Engineer: The target is purine nucleoside phosphorylase from Gammaproteobacteria.

Target sequence: MDTLVAKWQVPSEVVAFSTTRQGGVSKAPFASLNLAQHVNDNPLDVVENRKRLTTLLPQAPFWLSQTHSTRVVCVDAQTDVNQLYDADALYTQQVNQPLAIMTADCLPVFVCSKQGDEVAVIHAGWRGLLNGVIENTLNCFKSSQLIAYLGAAIGPQKFEVGDDVKNAFCNKHEGTIRCFQPIDEKPNKYLANIYQLAHIVLEKQGVSSISGGEYCTVTQHDLFFSYRRDGVTGRNAHIIYIAD

Starting nanobody, numbered sequentially along its chain: QVQLQESGGGLVQAGGSLRLSCAASGHTFYLRRMGWFRQAPGKEREFVGAIKLSSGSASYADSVKDRFTISRDNAKNTVYLEMNNLKPEDTAVYYCAARLANFPVVSRPDLYDYWGQGTQVTVSS

Co-folded model of the target and the binder:
Amino acid sequence: MDTLVAKWQVPSEVVAFSTTRQGGVSKAPFASLNLAQHVNDNPLDVVENRKRLTTLLPQAPFWLSQTHSTRVVCVDAQTDVNQLYDADALYTQQVNQPLAIMTADCLPVFVCSKQGDEVAVIHAGWRGLLNGVIENTLNCFKSSQLIAYLGAAIGPQKFEVGDDVKNAFCNKHEGTIRCFQPIDEKPNKYLANIYQLAHIVLEKQGVSSISGGEYCTVTQHDLFFSYRRDGVTGRNAHIIYIAD
Amino acid sequence: QVQLQESGGGLVQAGGSLRLSCAASGHTFYLRRMGWFRQAPGKEREFVGAIKLSSGSASYADSVKDRFTISRDNAKNTVYLEMNNLKPEDTAVYYCAARLANFPVVSRPDLYDYWGQGTQVTVSS
Repeated sequence: MDTLVAKWQVPSEVVAFSTTRQGGVSKAPFASLNLAQHVNDNPLDVVENRKRLTTLLPQAPFWLSQTHSTRVVCVDAQTDVNQLYDADALYTQQVNQPLAIMTADCLPVFVCSKQGDEVAVIHAGWRGLLNGVIENTLNCFKSSQLIAYLGAAIGPQKFEVGDDVKNAFCNKHEGTIRCFQPIDEKPNKYLANIYQLAHIVLEKQGVSSISGGEYCTVTQHDLFFSYRRDGVTGRNAHIIYIAD
Repeated sequence: QVQLQESGGGLVQAGGSLRLSCAASGHTFYLRRMGWFRQAPGKEREFVGAIKLSSGSASYADSVKDRFTISRDNAKNTVYLEMNNLKPEDTAVYYCAARLANFPVVSRPDLYDYWGQGTQVTVSS
């Protein structure tokens, strides 16, 4: 199974990585390592793919039913690990508790405290990013010294959006106009840089150590599922945990 | 981006000792664990041991436990394999490997991102 380990300056106890689309059993259009149960793939193939992923981990990840919301689940000893929560971010202080989110183009964000004793993973589609999913997740942290990594999302050369998205960000966040490039011969359409948008939001929250944002899920077909490119497709997973 | 260079292999009599070195160069800051594997002729590559670079904590295959010791010198980006009480069945090409994450499973070769070219160890009876 191929993994994309986050290259960020964190304590070695913090393990953060993304899956690629390779190393599973799913058939087209989900070939081959689809981890999502809700996209109409063969459910037995998804079970096998998740089993393969779990062989890399101290235990099975905590999964979500993602809704593009701003809700965060703080996983602790009271959390029912068998329940599937409606949320778009996970936080924990527990050692050996992998947290997972899934994407096909939306931005995954890893966050940890500088000490490496608090971790989070965030599903930041443009709606959640605009509406405060990052801010809500950072509010779970006890430390004020945080480190962030921007995982693989749709890149700035492919993320076409309309005026409504551009105006919503520009009204809420000063300086986000530079994240949107007009498209020649497409009035009211822009190429958005979700990495720059997330960078502005994170800096506004006092996060100064931000890395990643080096991928495009649309152009890097061999690595990533992409809804923008393919429509019906699988999902990559983005995993973080504190190793003992 | 990361290159691994083994050294210290050779011919040794049974019961003897040998020390292998593996120097890492390039973009080594992100390395989390280094390990040793070996491959005898006609056999699959097998795990020998691994060391967590941050702590120096080492794990070993049962077949070499108590005879082999892994250590590291982070200032030199080098790990060592000290092999004592060598047996003819220890004869193999020894490979250094490195990985970018501290996954709990240390013995799977497919989880190592970088590999050296190998060094021959021959134990005569």

Analyst: All structures and binding outcomes here are in silico predictions, not measurements.

Engineer: The first trial changes the binder with Y30D in CDR1 and R108L in CDR3. What happens?

Analyst: Predicted affinity falls sharply. Y30 packs against the target's K7 and W8, and R108 hydrogen-bonds to its helix residue T55. Aspartate lacks the ring and leucine cannot make that bond, so either could be costly. The variant has no reliable pose, and the starting design stays the incumbent.

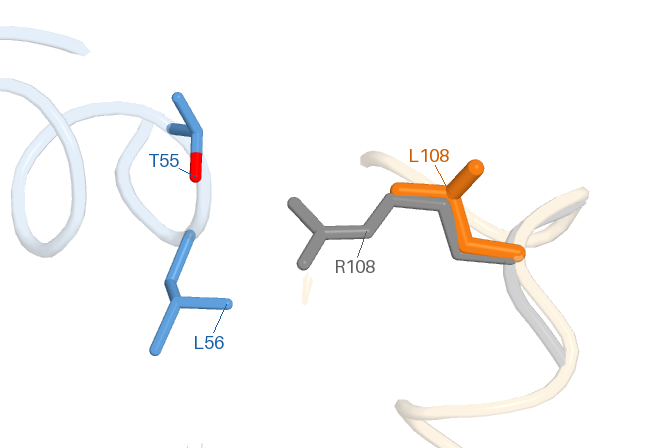
R108L near target T55 and L56, overlaid on the earlier pose, with the old side chain gray, the new one orange and target residues blue. Throughout, dashed lines are the polar contacts of just the one model drawn; the description keeps to bonds found in a majority of the models.

Engineer: What about S54R in CDR2 with V105Y in CDR3?

Analyst: The modelled interaction gets much weaker. S54 hydrogen-bonds to the target's S12, while V105 only grazes its T55. Both replacements are larger and might crowd the interface, but no dependable pose shows whether they do.

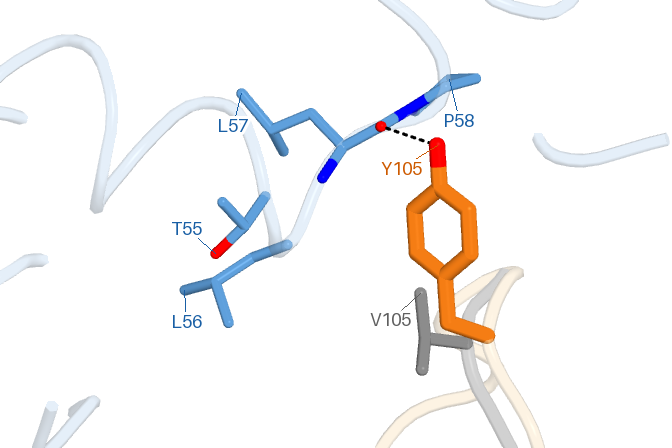
V105Y beside target T55, L56, L57 and P58.

Engineer: And S54Y with R108S?

Analyst: That comes out far behind in the prediction, with its placement uncertain. The changes put the hydrogen bonds to target S12 and T55 at risk together. Tyrosine holds its hydroxyl much farther out than serine does, and serine has little of arginine's reach.

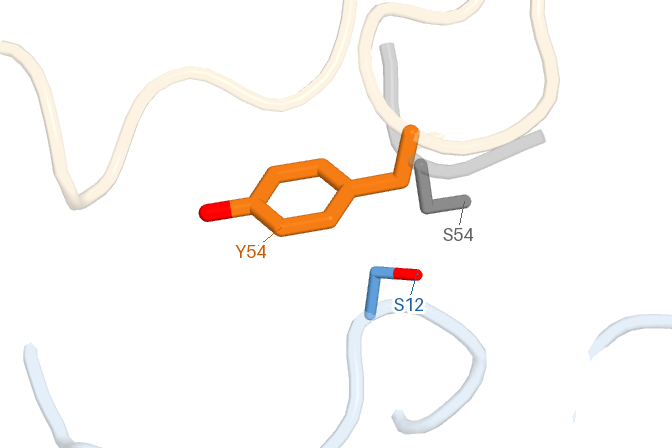
S54Y next to target S12.

Engineer: How do K52D in CDR2 and P104L in CDR3 fare?

Analyst: They underperform badly in silico, leaving no trustworthy pose. K52 just brushes the target's D244, which an aspartate could repel. P104 rests against target L56, L57 and P58, and leucine keeps the hydrophobic character but loses the ring that restrains the backbone. Either change could be responsible.

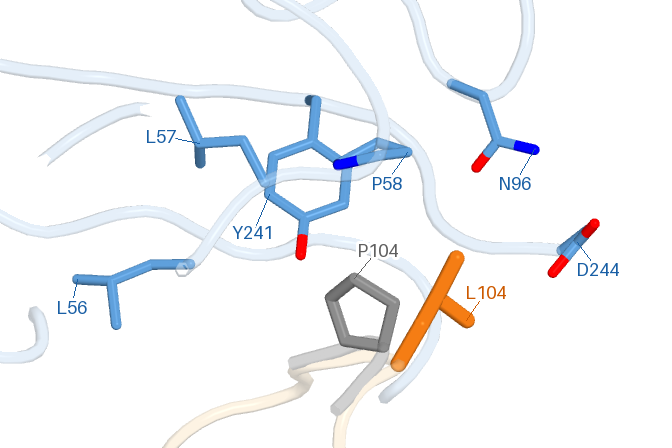
P104L overlaid on the earlier pose, with target L56, L57, P58, N96, Y241 and D244.

Engineer: Next is F29I in CDR1 with S54D.

Analyst: Predicted affinity rises, and this becomes the incumbent. I29 packs against the target's Q9 as phenylalanine did, so that contact needs no aromatic ring. D54 keeps the hydrogen bond to target S12 and now packs against it too. A short hydrogen-bond acceptor plausibly suits the serine hydroxyl, though the gain belongs to the pair.

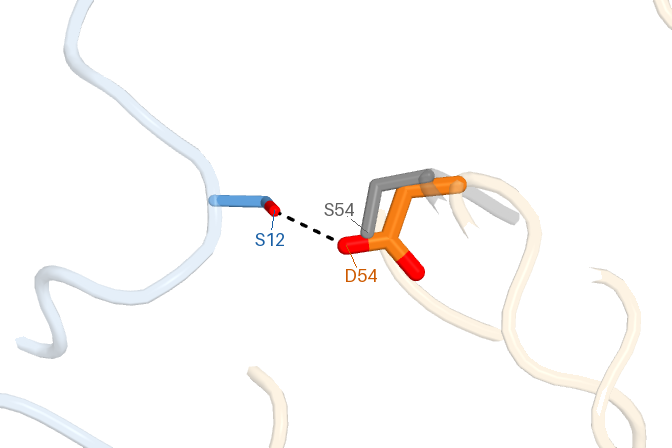
S54D beside target S12.

Engineer: On that design, what do F103L and Y114F do in CDR3?

Analyst: The result is expected to be a much weaker binder. F103 lies against the target's V5, V15, F17 and L56, a hydrophobic patch formed by strands and a helix, whereas Y114 only skims its K7. I suspect leucine fills the patch poorly, but the pose is unresolved and neither change is tested alone.

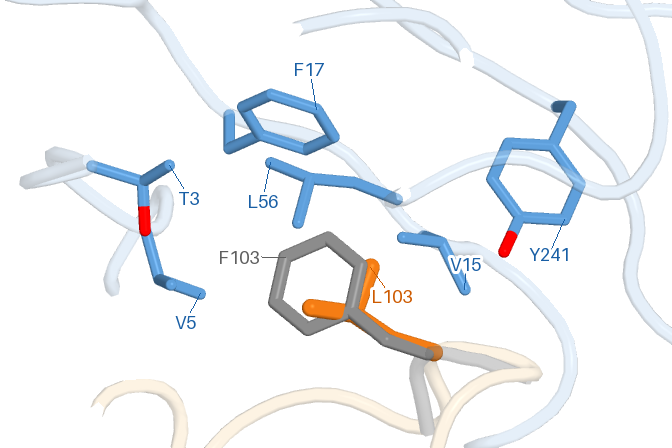
F103L among target T3, V5, V15, F17, L56 and Y241.

Engineer: Suppose D54S restores the serine, together with A101P in CDR3.

Analyst: The modelled interaction weakens greatly, and no credible pose emerges. The reversion gives up aspartate's contacts with target S12, though serine bonded there in the starting design. That makes proline the likelier problem: A101 sits against the target's V5, and proline could distort the loop there.

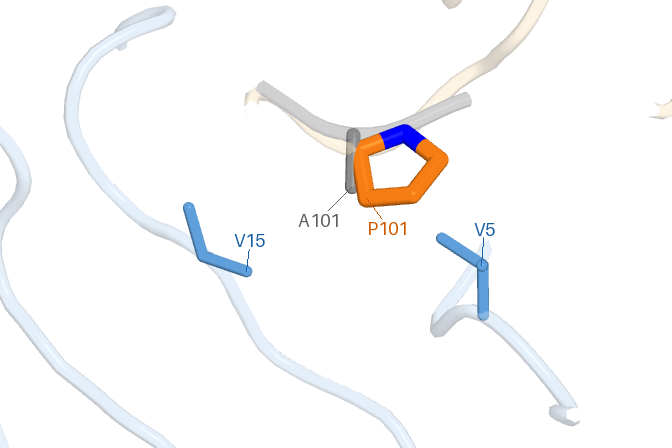
A101P near target V5 and V15.

Engineer: What about F103P with D113W, both in CDR3?

Analyst: Predicted affinity drops steeply, and the binder's placement is uncertain. Proline removes the ring that covers target V5, V15, F17 and L56, and it constrains the backbone. D113 has no consistent target contact to lose, although a bulky tryptophan could cause trouble of its own.

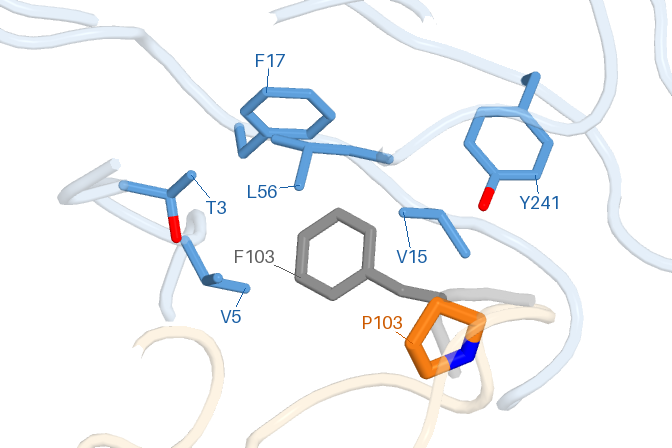
F103P overlaid on the earlier pose, with target T3, V5, V15, F17, L56 and Y241.

Engineer: And N102L in CDR3 with D113E?

Analyst: This outperforms the incumbent in silico and replaces it. N102 only brushes the target's S12, V15, Y241 and A243, while L102 packs against S12. The longer E113 just reaches target T3 and V5. Meanwhile, binder D54 stops packing against S12 but keeps its hydrogen bond. Leucine may fit this partly nonpolar spot better than asparagine, but its contribution cannot be separated from glutamate's.

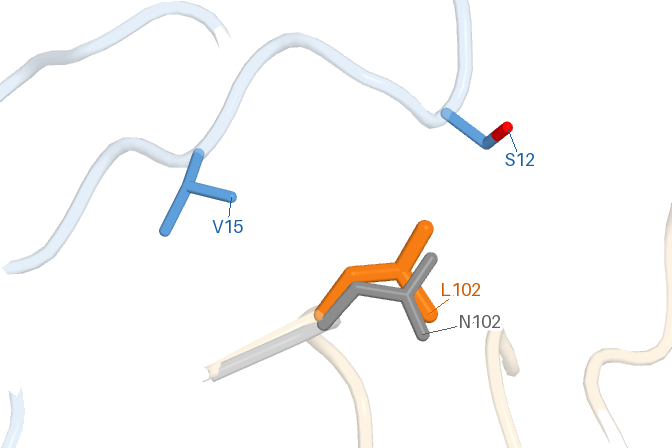
N102L beside target S12 and V15.

Engineer: From there, how does L31T in CDR1 with D54K compare?

Analyst: It comes out behind in the prediction, so the incumbent stands. Binder residue 54 trades its hydrogen bond to target S12 for a salt bridge with E13. Neither leucine nor threonine at 31 makes lasting target contact. An exposed salt bridge may not repay the lost bond, or threonine may affect CDR1 indirectly; the contacts do not settle it.

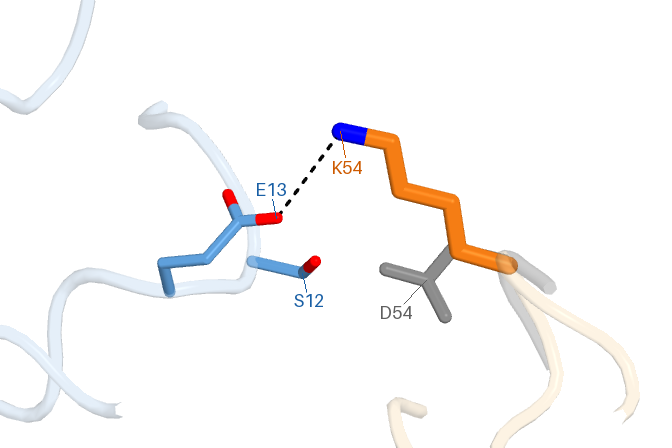
D54K with target S12 and E13.

Engineer: What happens with R32P in CDR1 and L102W?

Analyst: The modelled interaction gets far weaker, with no reliable pose. R32 hydrogen-bonds to the backbone of target V10 and packs against S12, and proline has no donor to replace that bond. Tryptophan also demands much more room than L102 occupies beside S12.

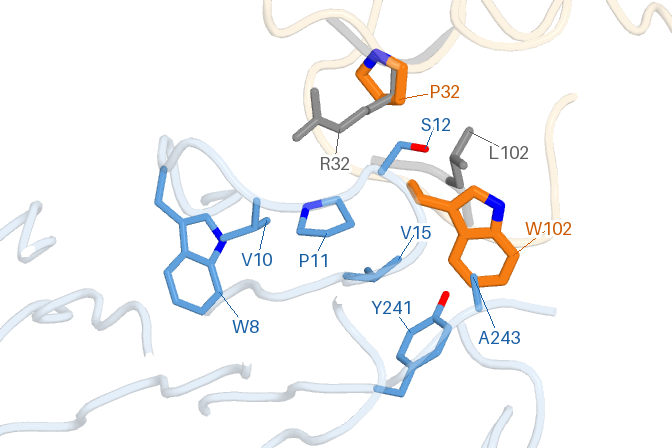
L102W and R32P overlaid on the earlier pose, with target W8, V10, P11, S12, V15, Y241 and A243.

Engineer: How about D54R with L102R?

Analyst: That underperforms heavily in silico. Both original residues contact the target's S12, D54 through a hydrogen bond and L102 through packing. Two long, positive side chains might crowd or repel each other near binder R32, though the pose is too uncertain to tell.

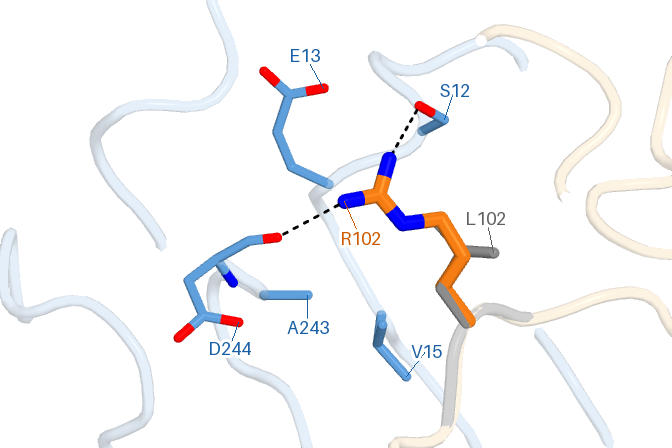
L102R near target S12, E13, V15, A243 and D244.

Engineer: And the more conservative L102I with F103W?

Analyst: Predicted affinity falls a long way. Residue 102 loses its packing against target S12 and gains a backbone hydrogen bond to Y241. In the incumbent, F103 contacts target V5, F17 and L56; tryptophan keeps the latter two but exchanges V5 for V15. The larger ring or isoleucine's branching may shift the loop, but these modest differences do not fully explain so large a loss.

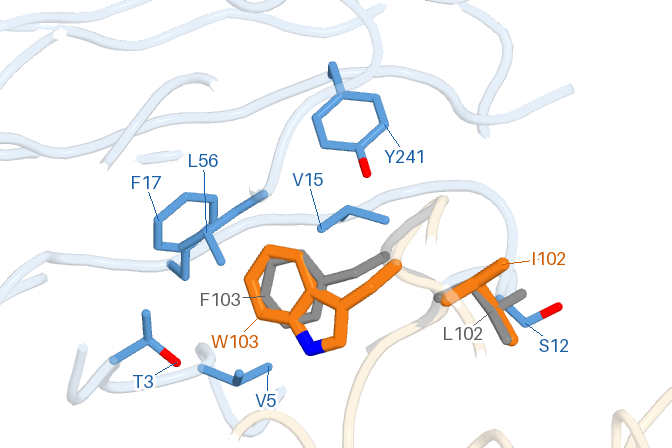
F103W and L102I with target T3, V5, S12, V15, F17, L56 and Y241.

Engineer: What do L100W and L102F do in CDR3?

Analyst: They are expected to make a far weaker binder, and they give no dependable pose. L100 packs against target V5, and L102 against S12. Both replacements remain hydrophobic, so the bulk or shape of the rings is a plausible cause.

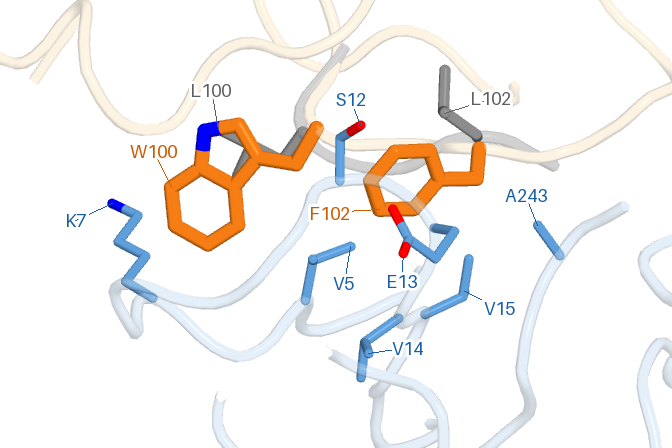
L102F and L100W overlaid on the earlier pose, with target V5, K7, S12, E13, V14, V15 and A243.

Engineer: Now D54K returns, paired with R99M in CDR3.

Analyst: The modelled interaction gets stronger, making this the incumbent. K54 gives up the hydrogen bond to target S12 and only lightly touches S12 and E13. Residue 99 has no stable target contact before or after, so the contacts do not explain the gain. Since D54K came out behind on the same design with L31T, the accompanying change evidently matters. Methionine might help CDR3 settle, but that is an inference.

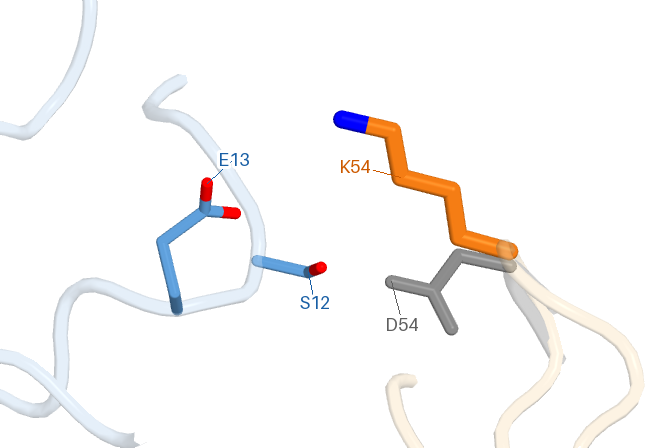
D54K beside target S12 and E13.

Engineer: On that incumbent, what about F103V with R108S?

Analyst: It falls far behind in the prediction, with no convincing pose. Valine probably cannot span target V5, F17 and L56 as F103 does, and serine is probably too short to replace R108's hydrogen bond to T55.

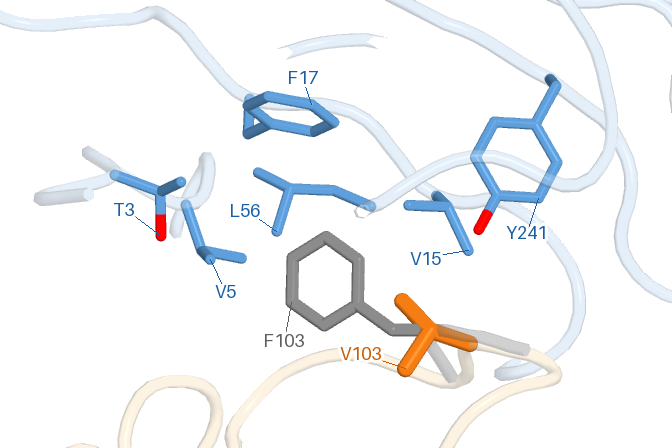
F103V overlaid on the earlier pose, with target T3, V5, V15, F17, L56 and Y241.

Engineer: Which design is best overall?

Analyst: The one carrying F29I, S54K, R99M, N102L and D113E. It is expected to be a much stronger binder than the start, and its interface is confidently modelled.

Its sequence is: QVQLQESGGGLVQAGGSLRLSCAASGHTIYLRRMGWFRQAPGKEREFVGAIKLKSGSASYADSVKDRFTISRDNAKNTVYLEMNNLKPEDTAVYYCAAMLALFPVVSRPDLYEYWGQGTQVTVSS

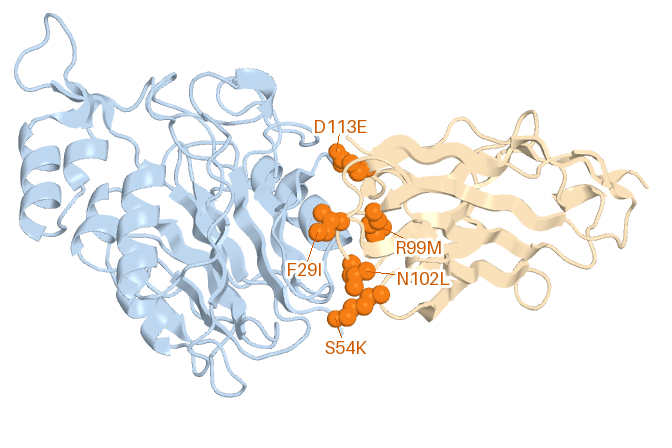
The whole final complex, with the target pale blue, the binder pale orange and side chains that differ from the start as orange spheres.

Engineer: So what does this target want from a binder?

Analyst: The predictions favor a hydrophobic CDR3 with closely fitting side chains. Binder L100 and A101 cover target V5, with A101 also meeting V15. L102 packs against S12 and makes a backbone hydrogen bond to Y241. F103 spans V5, F17 and L56, while P104 lies against L56 through P58 and L111 against L56.

Around that core, they favor long donors at binder R32 and R108, reaching the target's V10 backbone and T55, and an acceptor at D110 for its M1 backbone. In CDR1, isoleucine or phenylalanine at 29 suits target Q9, and Y30's ring covers K7 and W8. Binder position 54 accepts serine, aspartate or lysine depending on context, so its hydrogen bond appears dispensable.

The predictions disfavor replacing F103 or R108, putting aromatics or arginine at 102, and introducing proline at contact positions. Every trial pairs two changes, so these preferences are inferences, best supported at F103 and R108, where several different replacements all accompany large predicted losses.